Biochemist: What are the two sequences?

Structural biologist: The target is a galectin-4-like protein from Rhagoletis zephyria, possibly just one domain: MDPVKYPYLPHGQSPYVSPPAQSPESQQSQSPPPYQSVQPPYNPASSPPLVTSKPQAPKPPAPKPPLATDYKITVRGRVKKFAKQFAIDIVSGGHILLHMNVRFGYFGDITVFNSYTNSEWGPEERRNFITLKRGTFFSITIESRGGFYFIDVNNGEKYTYVKRFPEGPTRELKISKVEDNDVSITGFEIAPF

The starting design is a 63-residue minibinder: MTITVRLDPDARPLRVTFEQPDPTTFNVRIEHDGRVYRFRATGGVVEPEADPDAPVRVTARPR

The predicted pose of the binder on its target:
């Protein structure tokens, strides 16, 4: 019995390092002096025309850093009676950040997790989710938070996958290796944290 | 905000792209059964509005 995943998680170290320090080379500004725009022929700066003035903004503190990357996806469907395998992928920036491949075999079922980054697969991580069975309905939740994906199968079987590469701001959920006889997806939910 | 997507059964293939450009806005592009659908949810309001007879139905709720 292999009980341990924790010893493989170095303290706070994901297999990926954060993107290199991105100094926000934001706009240098010293741009327009206050009076210099005395009369430009056209005023593209005046943008929002009829937008009722921005209301009072009861906006809380800037939720920038974690909100841009944190989210939860729940995928619902049914494993077909003769299913062989299917995969759920989270893709960003051309990389498969999380590949969750569910396989059904004569000698047992297994789920294989991996990532495909820089045109190369990494090491596999294997887990059996007992409630993912042919002919049954399922709910798979993937919560992306910090340096981890937290997977919950059928609201009870959990697995934690350490991210190996950073996500970009656009993500793609892809169901792959699906044949008509593998899986039917009935819906999904996406929520920020 | 939670975006909920319901699909007609037997969806093939399925690919969903999503981004959150700010805390109240979600952009979602769904490829389902050879067609592409685009939705934007702002503050719990989805545009275009959900068509309950469409094969891809998107709703949003604040929270």
């Amino acid at each position: 019995m292999d009980p341990v995943k924790y010893p493989y998680l170095p303290h706070g170290q994901s297999p990926y390092v954060s993107p290199p320090a991105q100094s926000p080379e934001s706009q240098q500004s010293q741009s327009p002096p206050p009076y210099q725009s005395v009369q430009p022929p056209y005023n593209p700066a005046s943008s929002p025309p009829l937008v009722t003035s921005k209301p009072q903004a009861p906006k809380p503190p800037a939720p920038k850093p974690p909100l841009a990357t944190d989210y939860k996806i729940t995928v619902r469907g049914r494993v077909k009676k003769f299913a062989k395998q299917f995969a759920i992928d989270i893709v960003s920036g051309g990389h498969i950040l999380l590949h969750m491949n569910v396989r059904f075999g004569y000698f047992g079922d297994i789920t294989v997790f991996n990532s495909y980054t820089n045109s190369e697969w990494g090491p596999e991580e294997r887990r059996n989710f007992i409630t993912l069975k042919r002919g049954t309905f399922f709910s798979i939740t993937i919560e992306s938070r910090g340096g981890f994906y937290f997977i919950d199968v059928n609201n009870g079987e959990k697995y934690t996958y350490v991210k190996r590469f950073p996500e970009g701001p656009t993500r793609e959920l892809k169901i792959s290796k699906v044949e008509d006889n593998d899986v039917s997806i009935t819906g999904f939910e996406i929520a920020p944290f | 905000m939670t975006i909920t997507v319901r699909l007609d059964p037997d969806a093939r293939p399925l690919r969903v792209t999503f981004e959150q450009p700010d805390p109240t806005t979600f952009n979602v592009r769904i490829e389902h059964d050879g067609r592409v659908y685009r939705f934007r949810a702002t503050g719990g309001v989805v545009e275009p509005e959900a068509d309950p007879d469409a094969p891809v139905r998107v709703t949003a709720r604040p929270r």

Biochemist: Where do they meet?

Structural biologist: The binder's first strand pairs with target residues 186–190, and its second with 171–175. Binder side chains cover the target's I175, I185, F188 and I190. Residues numbered above 63 are the target's; lower ones are the binder's unless I say otherwise. All structures and outcomes here are computed, with no experimental check.

Biochemist: Suppose we introduce L14E+F18L. L14 rests on I175 and I185, and F18 on Y71, I73, R171 and I190. What happens to binding?

Structural biologist: Predicted binding falls sharply, and no reliable complex emerges. Placing a charge among isoleucines while shrinking an aromatic anchor probably costs too much packing.

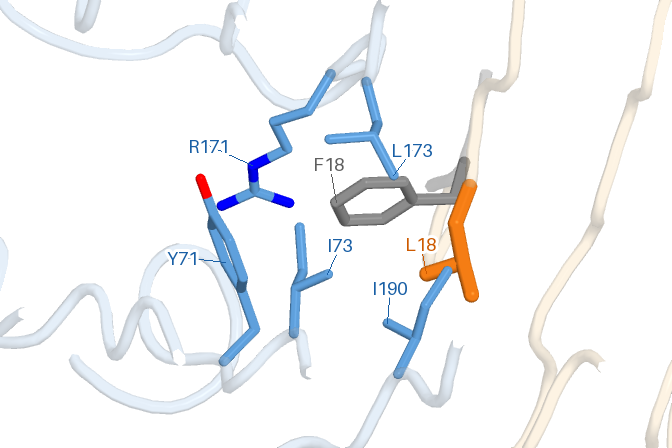
F18L on the earlier pose near Y71, I73, R171 and I190, with the old side chain gray, the new orange and target residues blue. Each close-up shows one of several predicted models, with close polar atoms joined by dashes; the text goes by what most predictions agree on, which may be fewer bonds.

Biochemist: Say we engineer in D10N+F18I, where D10 hydrogen-bonds to S184 through a backbone atom. Gain, loss or no real change?

Structural biologist: A predicted loss. N10 has no lasting contact, and I18 keeps only I190, giving up the backbone bond to R171. Isoleucine may be too short to replace the ring, though either swap could contribute.

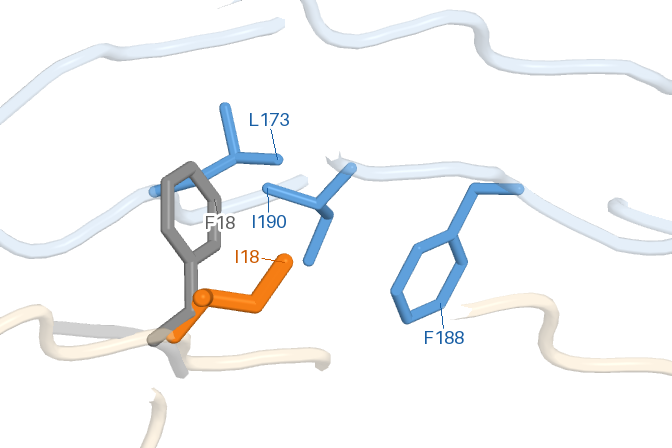
F18I with target L173, F188 and I190.

Biochemist: R12 forms a salt bridge with D180, and E19 hydrogen-bonds to T170. Is R12T+E19Q a weaker or stronger partner?

Structural biologist: Stronger, the model suggests, so it becomes the running best. T12 leans on V178, while Q19 keeps the T170 bond. The salt bridge seems dispensable, and neutralizing position 19 may ease repulsion from E172, but neither swap is isolated.

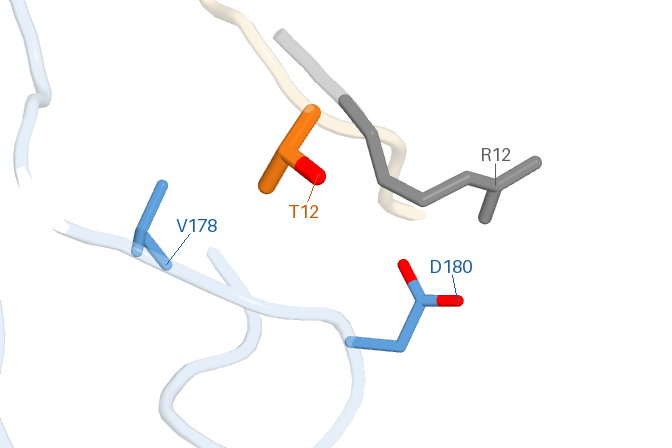
R12T with target V178 and D180.

Biochemist: What is the net effect of L7N+F18D on the running best? L7 lies along I185, T186 and G187, and F18 still covers Y71 and I190.

Structural biologist: A large predicted loss, with no dependable pose. Both swaps put short polar groups against largely nonpolar surface, where shedding water probably goes unrewarded.

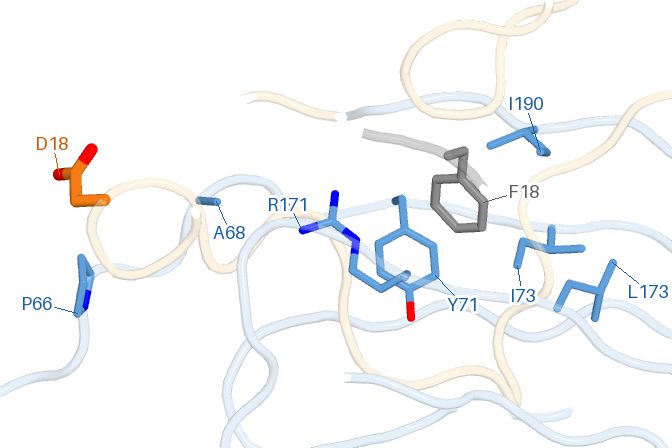
F18D on the earlier pose near target Y71, I73, R171 and I190.

Biochemist: T12 touches V178. What happens with T12I alone?

Structural biologist: Predicted binding stays put, so T12 remains. I12 reaches I175 as well as V178, and Q20 gains a hydrogen bond to T69, but extra nonpolar contact on this loop apparently buys little.

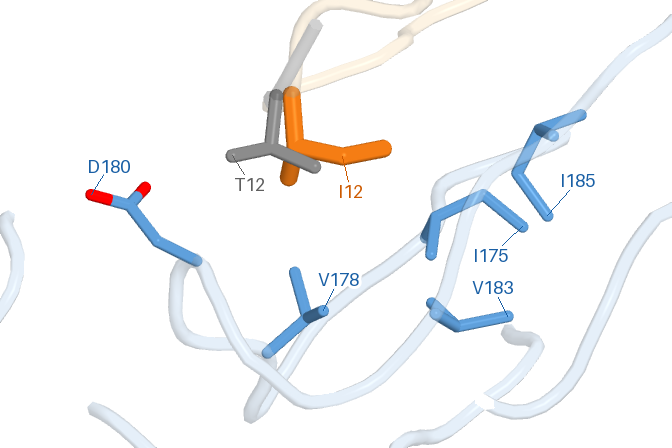
T12I with target I175, V178 and D180.

Biochemist: Say we make D10N+V16D. D10 sits against S184, while V16 pairs its backbone with L173 and touches F188. Gain, loss or neither?

Structural biologist: A heavy predicted loss, leaving no trustworthy pose. I suspect the carboxylate beside F188, especially as aspartate suits strands poorly, but D10N was also in an earlier loss.

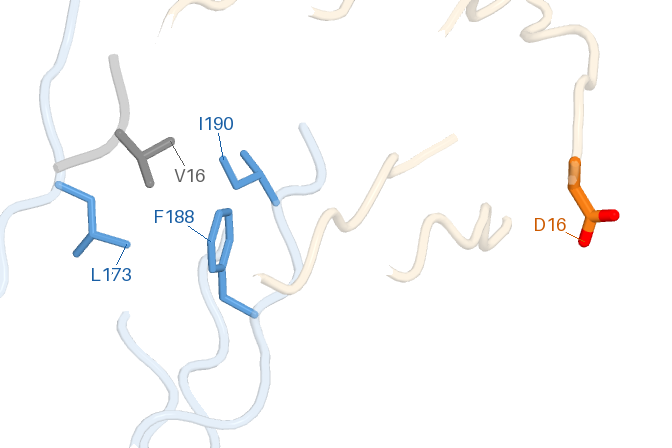
V16D on the earlier pose near target L173, F188 and I190.

Biochemist: L7 covers I185 through G187, and F26 contacts I190. Is L7I+F26T weaker or stronger?

Structural biologist: Neither, by prediction, and the running best stands. I7 loses G187 but keeps I185, T186 and the backbone bond to T186, while T26 touches P192. Both suit strands, which may explain the tolerance.

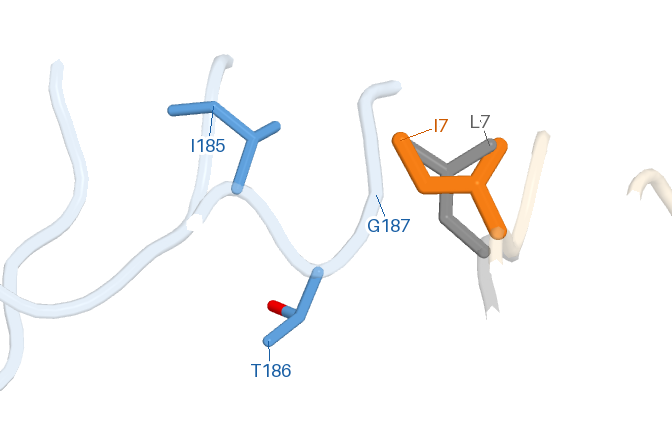
L7I with target I185, T186 and G187.

Biochemist: What is the net effect of L14E+R15W? L14 now contacts I175 and F188, and R15 forms a salt bridge with E172.

Structural biologist: A net loss in computed binding. E14 only grazes I175 and loses its backbone bond there; W15 lies against K174, with the salt bridge gone. Glutamate again looks ill suited to this hydrophobic patch, though tryptophan may share the blame.

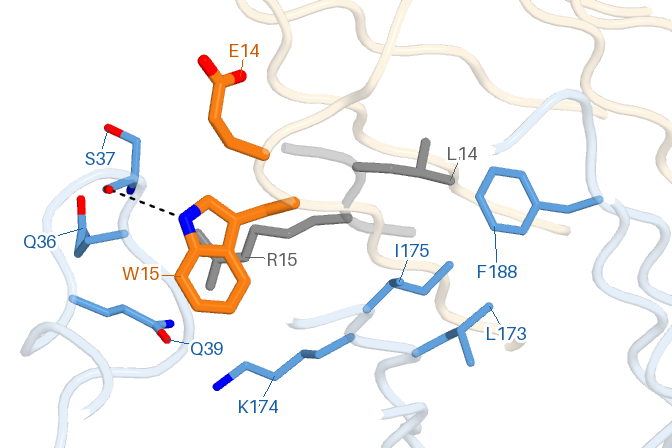
L14E and R15W with target L173, K174, I175 and F188.

Biochemist: P13 makes no consistent contact with the target. What happens if we introduce P13F?

Structural biologist: Predicted binding increases, giving a new running best. F13 merely brushes the target's Y6, I175 and K177, but A11 gains a backbone hydrogen bond with I185. Removing proline may let the loop settle, which could matter more than the ring itself.

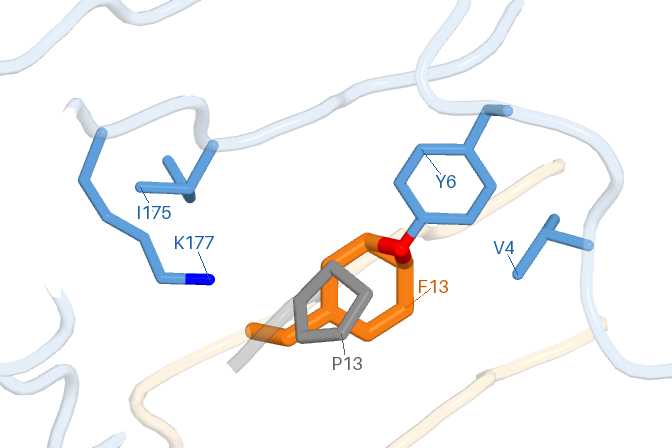
P13F with the target's V4, Y6, I175 and K177.

Biochemist: Take I3R+R63A. I3 pairs its backbone with I190, and R63 rests on P192. Gain, loss or no real change?

Structural biologist: A large predicted loss. Neither new residue holds a contact, and V5 comes off F188. Arginine could make the same backbone bond, so perhaps losing isoleucine unsettles the first strand; R63A may also contribute.

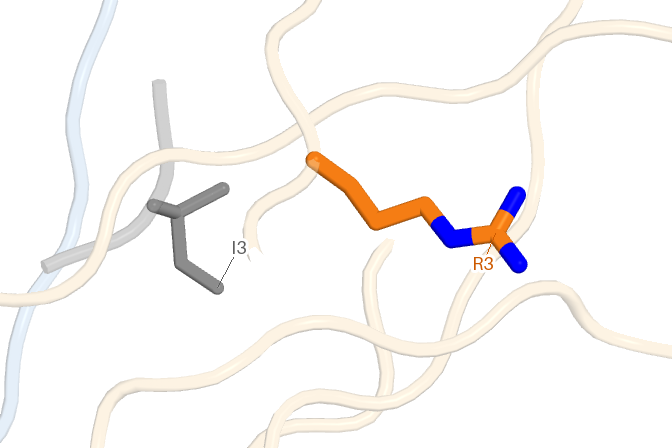
I3R, with no target residue close enough to draw.

Biochemist: D10 now hydrogen-bonds to S184 and touches I185 and T186, while L14 contacts I175 and F188. Is D10F+L14F weaker or stronger?

Structural biologist: Much weaker, the model says. F14 reaches L173, I175, I185 and F188, yet its backbone bond to I175 disappears, as does position 10's bond to S184. The added bulk may pry the backbones apart.

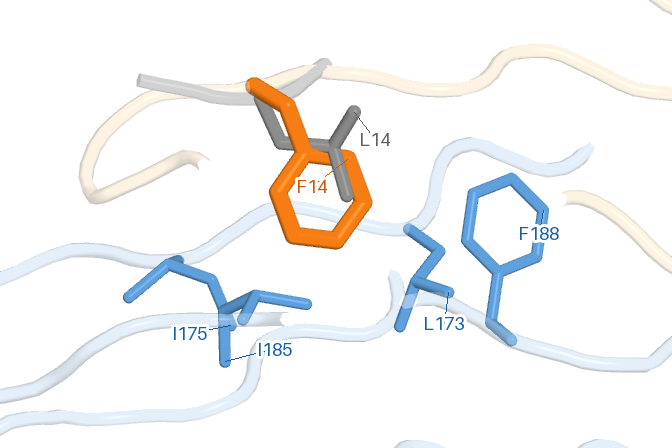
L14F with target L173, I175, I185 and F188.

Biochemist: A11 has that backbone bond with I185. What is the net effect of A11M?

Structural biologist: A steep predicted loss. M11 trades it for a bond to K177, and D10 slips off S184 and T186. The loop probably needs a small residue here to lie close.

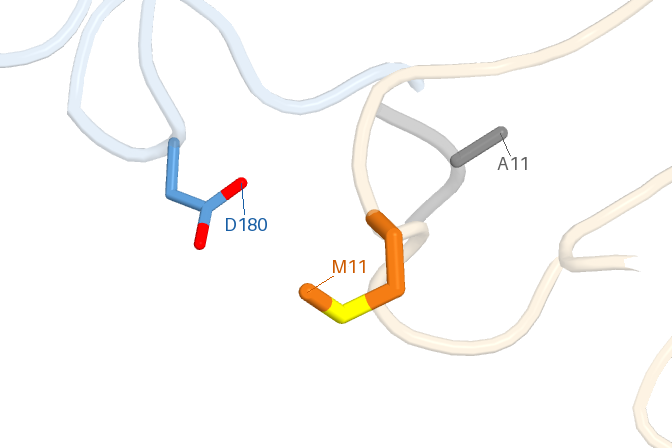
A11M with target D180.

Biochemist: Suppose we introduce M1F+L14Y. M1 skims I190, A191 and P192, and L14 is still against I175 and F188. What happens?

Structural biologist: Predicted binding drops steeply. F1 skims the same residues, but Y14 loses the backbone bond and only brushes K174, I175 and K177. L7 also leaves T186 and G187. As with phenylalanine, a ring at 14 may fit poorly.

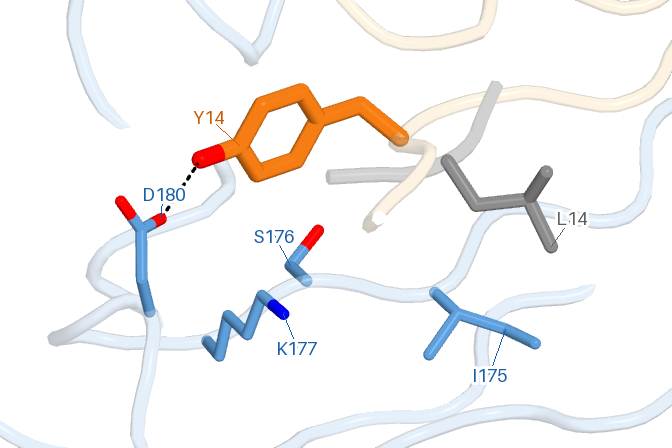
L14Y with target I175, S176, K177 and D180.

Biochemist: Say we make M1Q+F26Y. M1 lightly touches I190, A191 and P192, and F26 lies against all three. Gain, loss or neither?

Structural biologist: A large predicted loss, with no credible pose to inspect. Threonine was tolerated at 26 alongside L7I, so polarity alone seems an unlikely cause. Tyrosine's extra length might crowd the site, but M1Q could matter too.

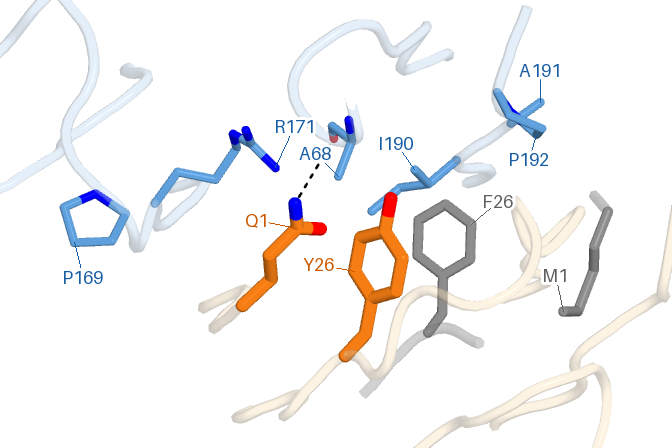
F26Y and M1Q with target R171, I190, A191 and P192.

Biochemist: Neither P23 nor E49 has a persistent target contact in the running best. Is P23D+E49L weaker or stronger?

Structural biologist: Stronger in the prediction, and it becomes the running best. D23 and L49 make no steady contact either, so the interface doesn't explain it. An effect on the binder's own fold is possible.

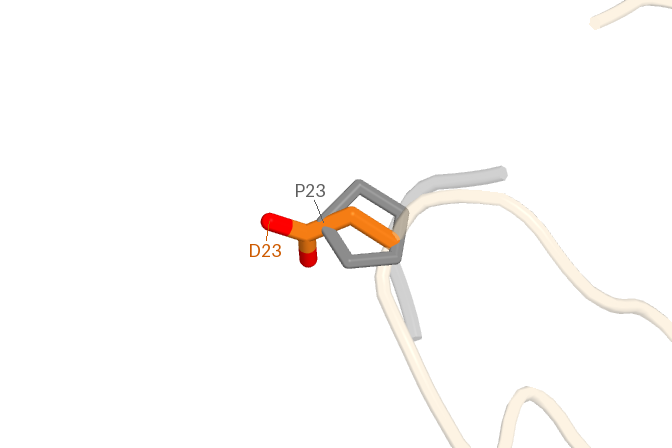
P23D, with no target residue close enough to draw.

Biochemist: T4 hydrogen-bonds to E189, and Q20 just reaches T69 and P192. What is the net effect of T4P+Q20V?

Structural biologist: A large predicted loss, with no convincing complex. Proline removes the hydroxyl and a backbone NH, and probably distorts the pairing strand, though Q20V's share is unknown.

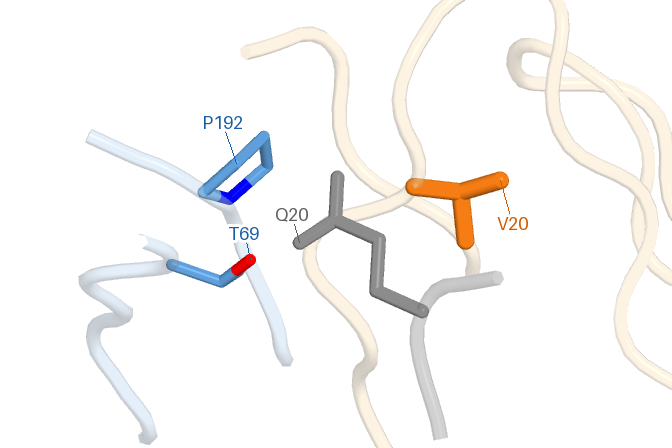
Q20V on the earlier pose near target T69 and P192.

Biochemist: Which design comes out best overall?

Structural biologist: The one carrying R12T+P13F+E19Q+P23D+E49L. It is predicted to bind far better than the start, with a confidently modelled interface: MTITVRLDPDATFLRVTFQQPDDTTFNVRIEHDGRVYRFRATGGVVEPLADPDAPVRVTARPR

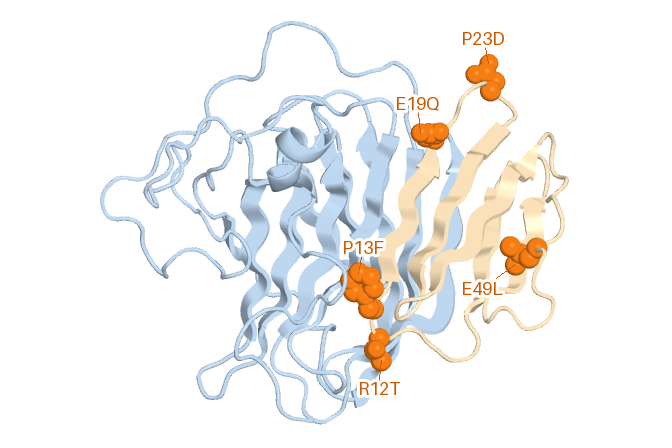
The final complex, with the target pale blue, the binder pale orange and side chains that differ from the start as orange spheres.

Biochemist: So what does this target want from a binder?

Structural biologist: The predictions favor intact backbone pairing on both sides: binder positions 3, 5, 7 and 11 with I190, F188, T186 and I185, and positions 14, 16 and 18 with I175, L173 and R171. They favor hydrophobic side chains over the surface between: valines at 5 and 16 and isoleucine at 30 against F188, leucine or isoleucine at 7, leucine at 14, and phenylalanine at 18 against Y71 and I190.

Around that patch, the best model keeps polar partners: T4 with E189, D10 with S184, R15 with E172 and Q19 with T170. Its loop has a small residue at 11 and phenylalanine instead of proline at 13, while 12 accepts threonine or isoleucine.

The predictions argue against charges at 3, 14, 16 or 18, rings at 14, a smaller residue at 18, bulk at 11, tyrosine at 26 and proline in the first strand. Of those warnings, only the one at 11 rests on a single swap; the others are inferred from pairs.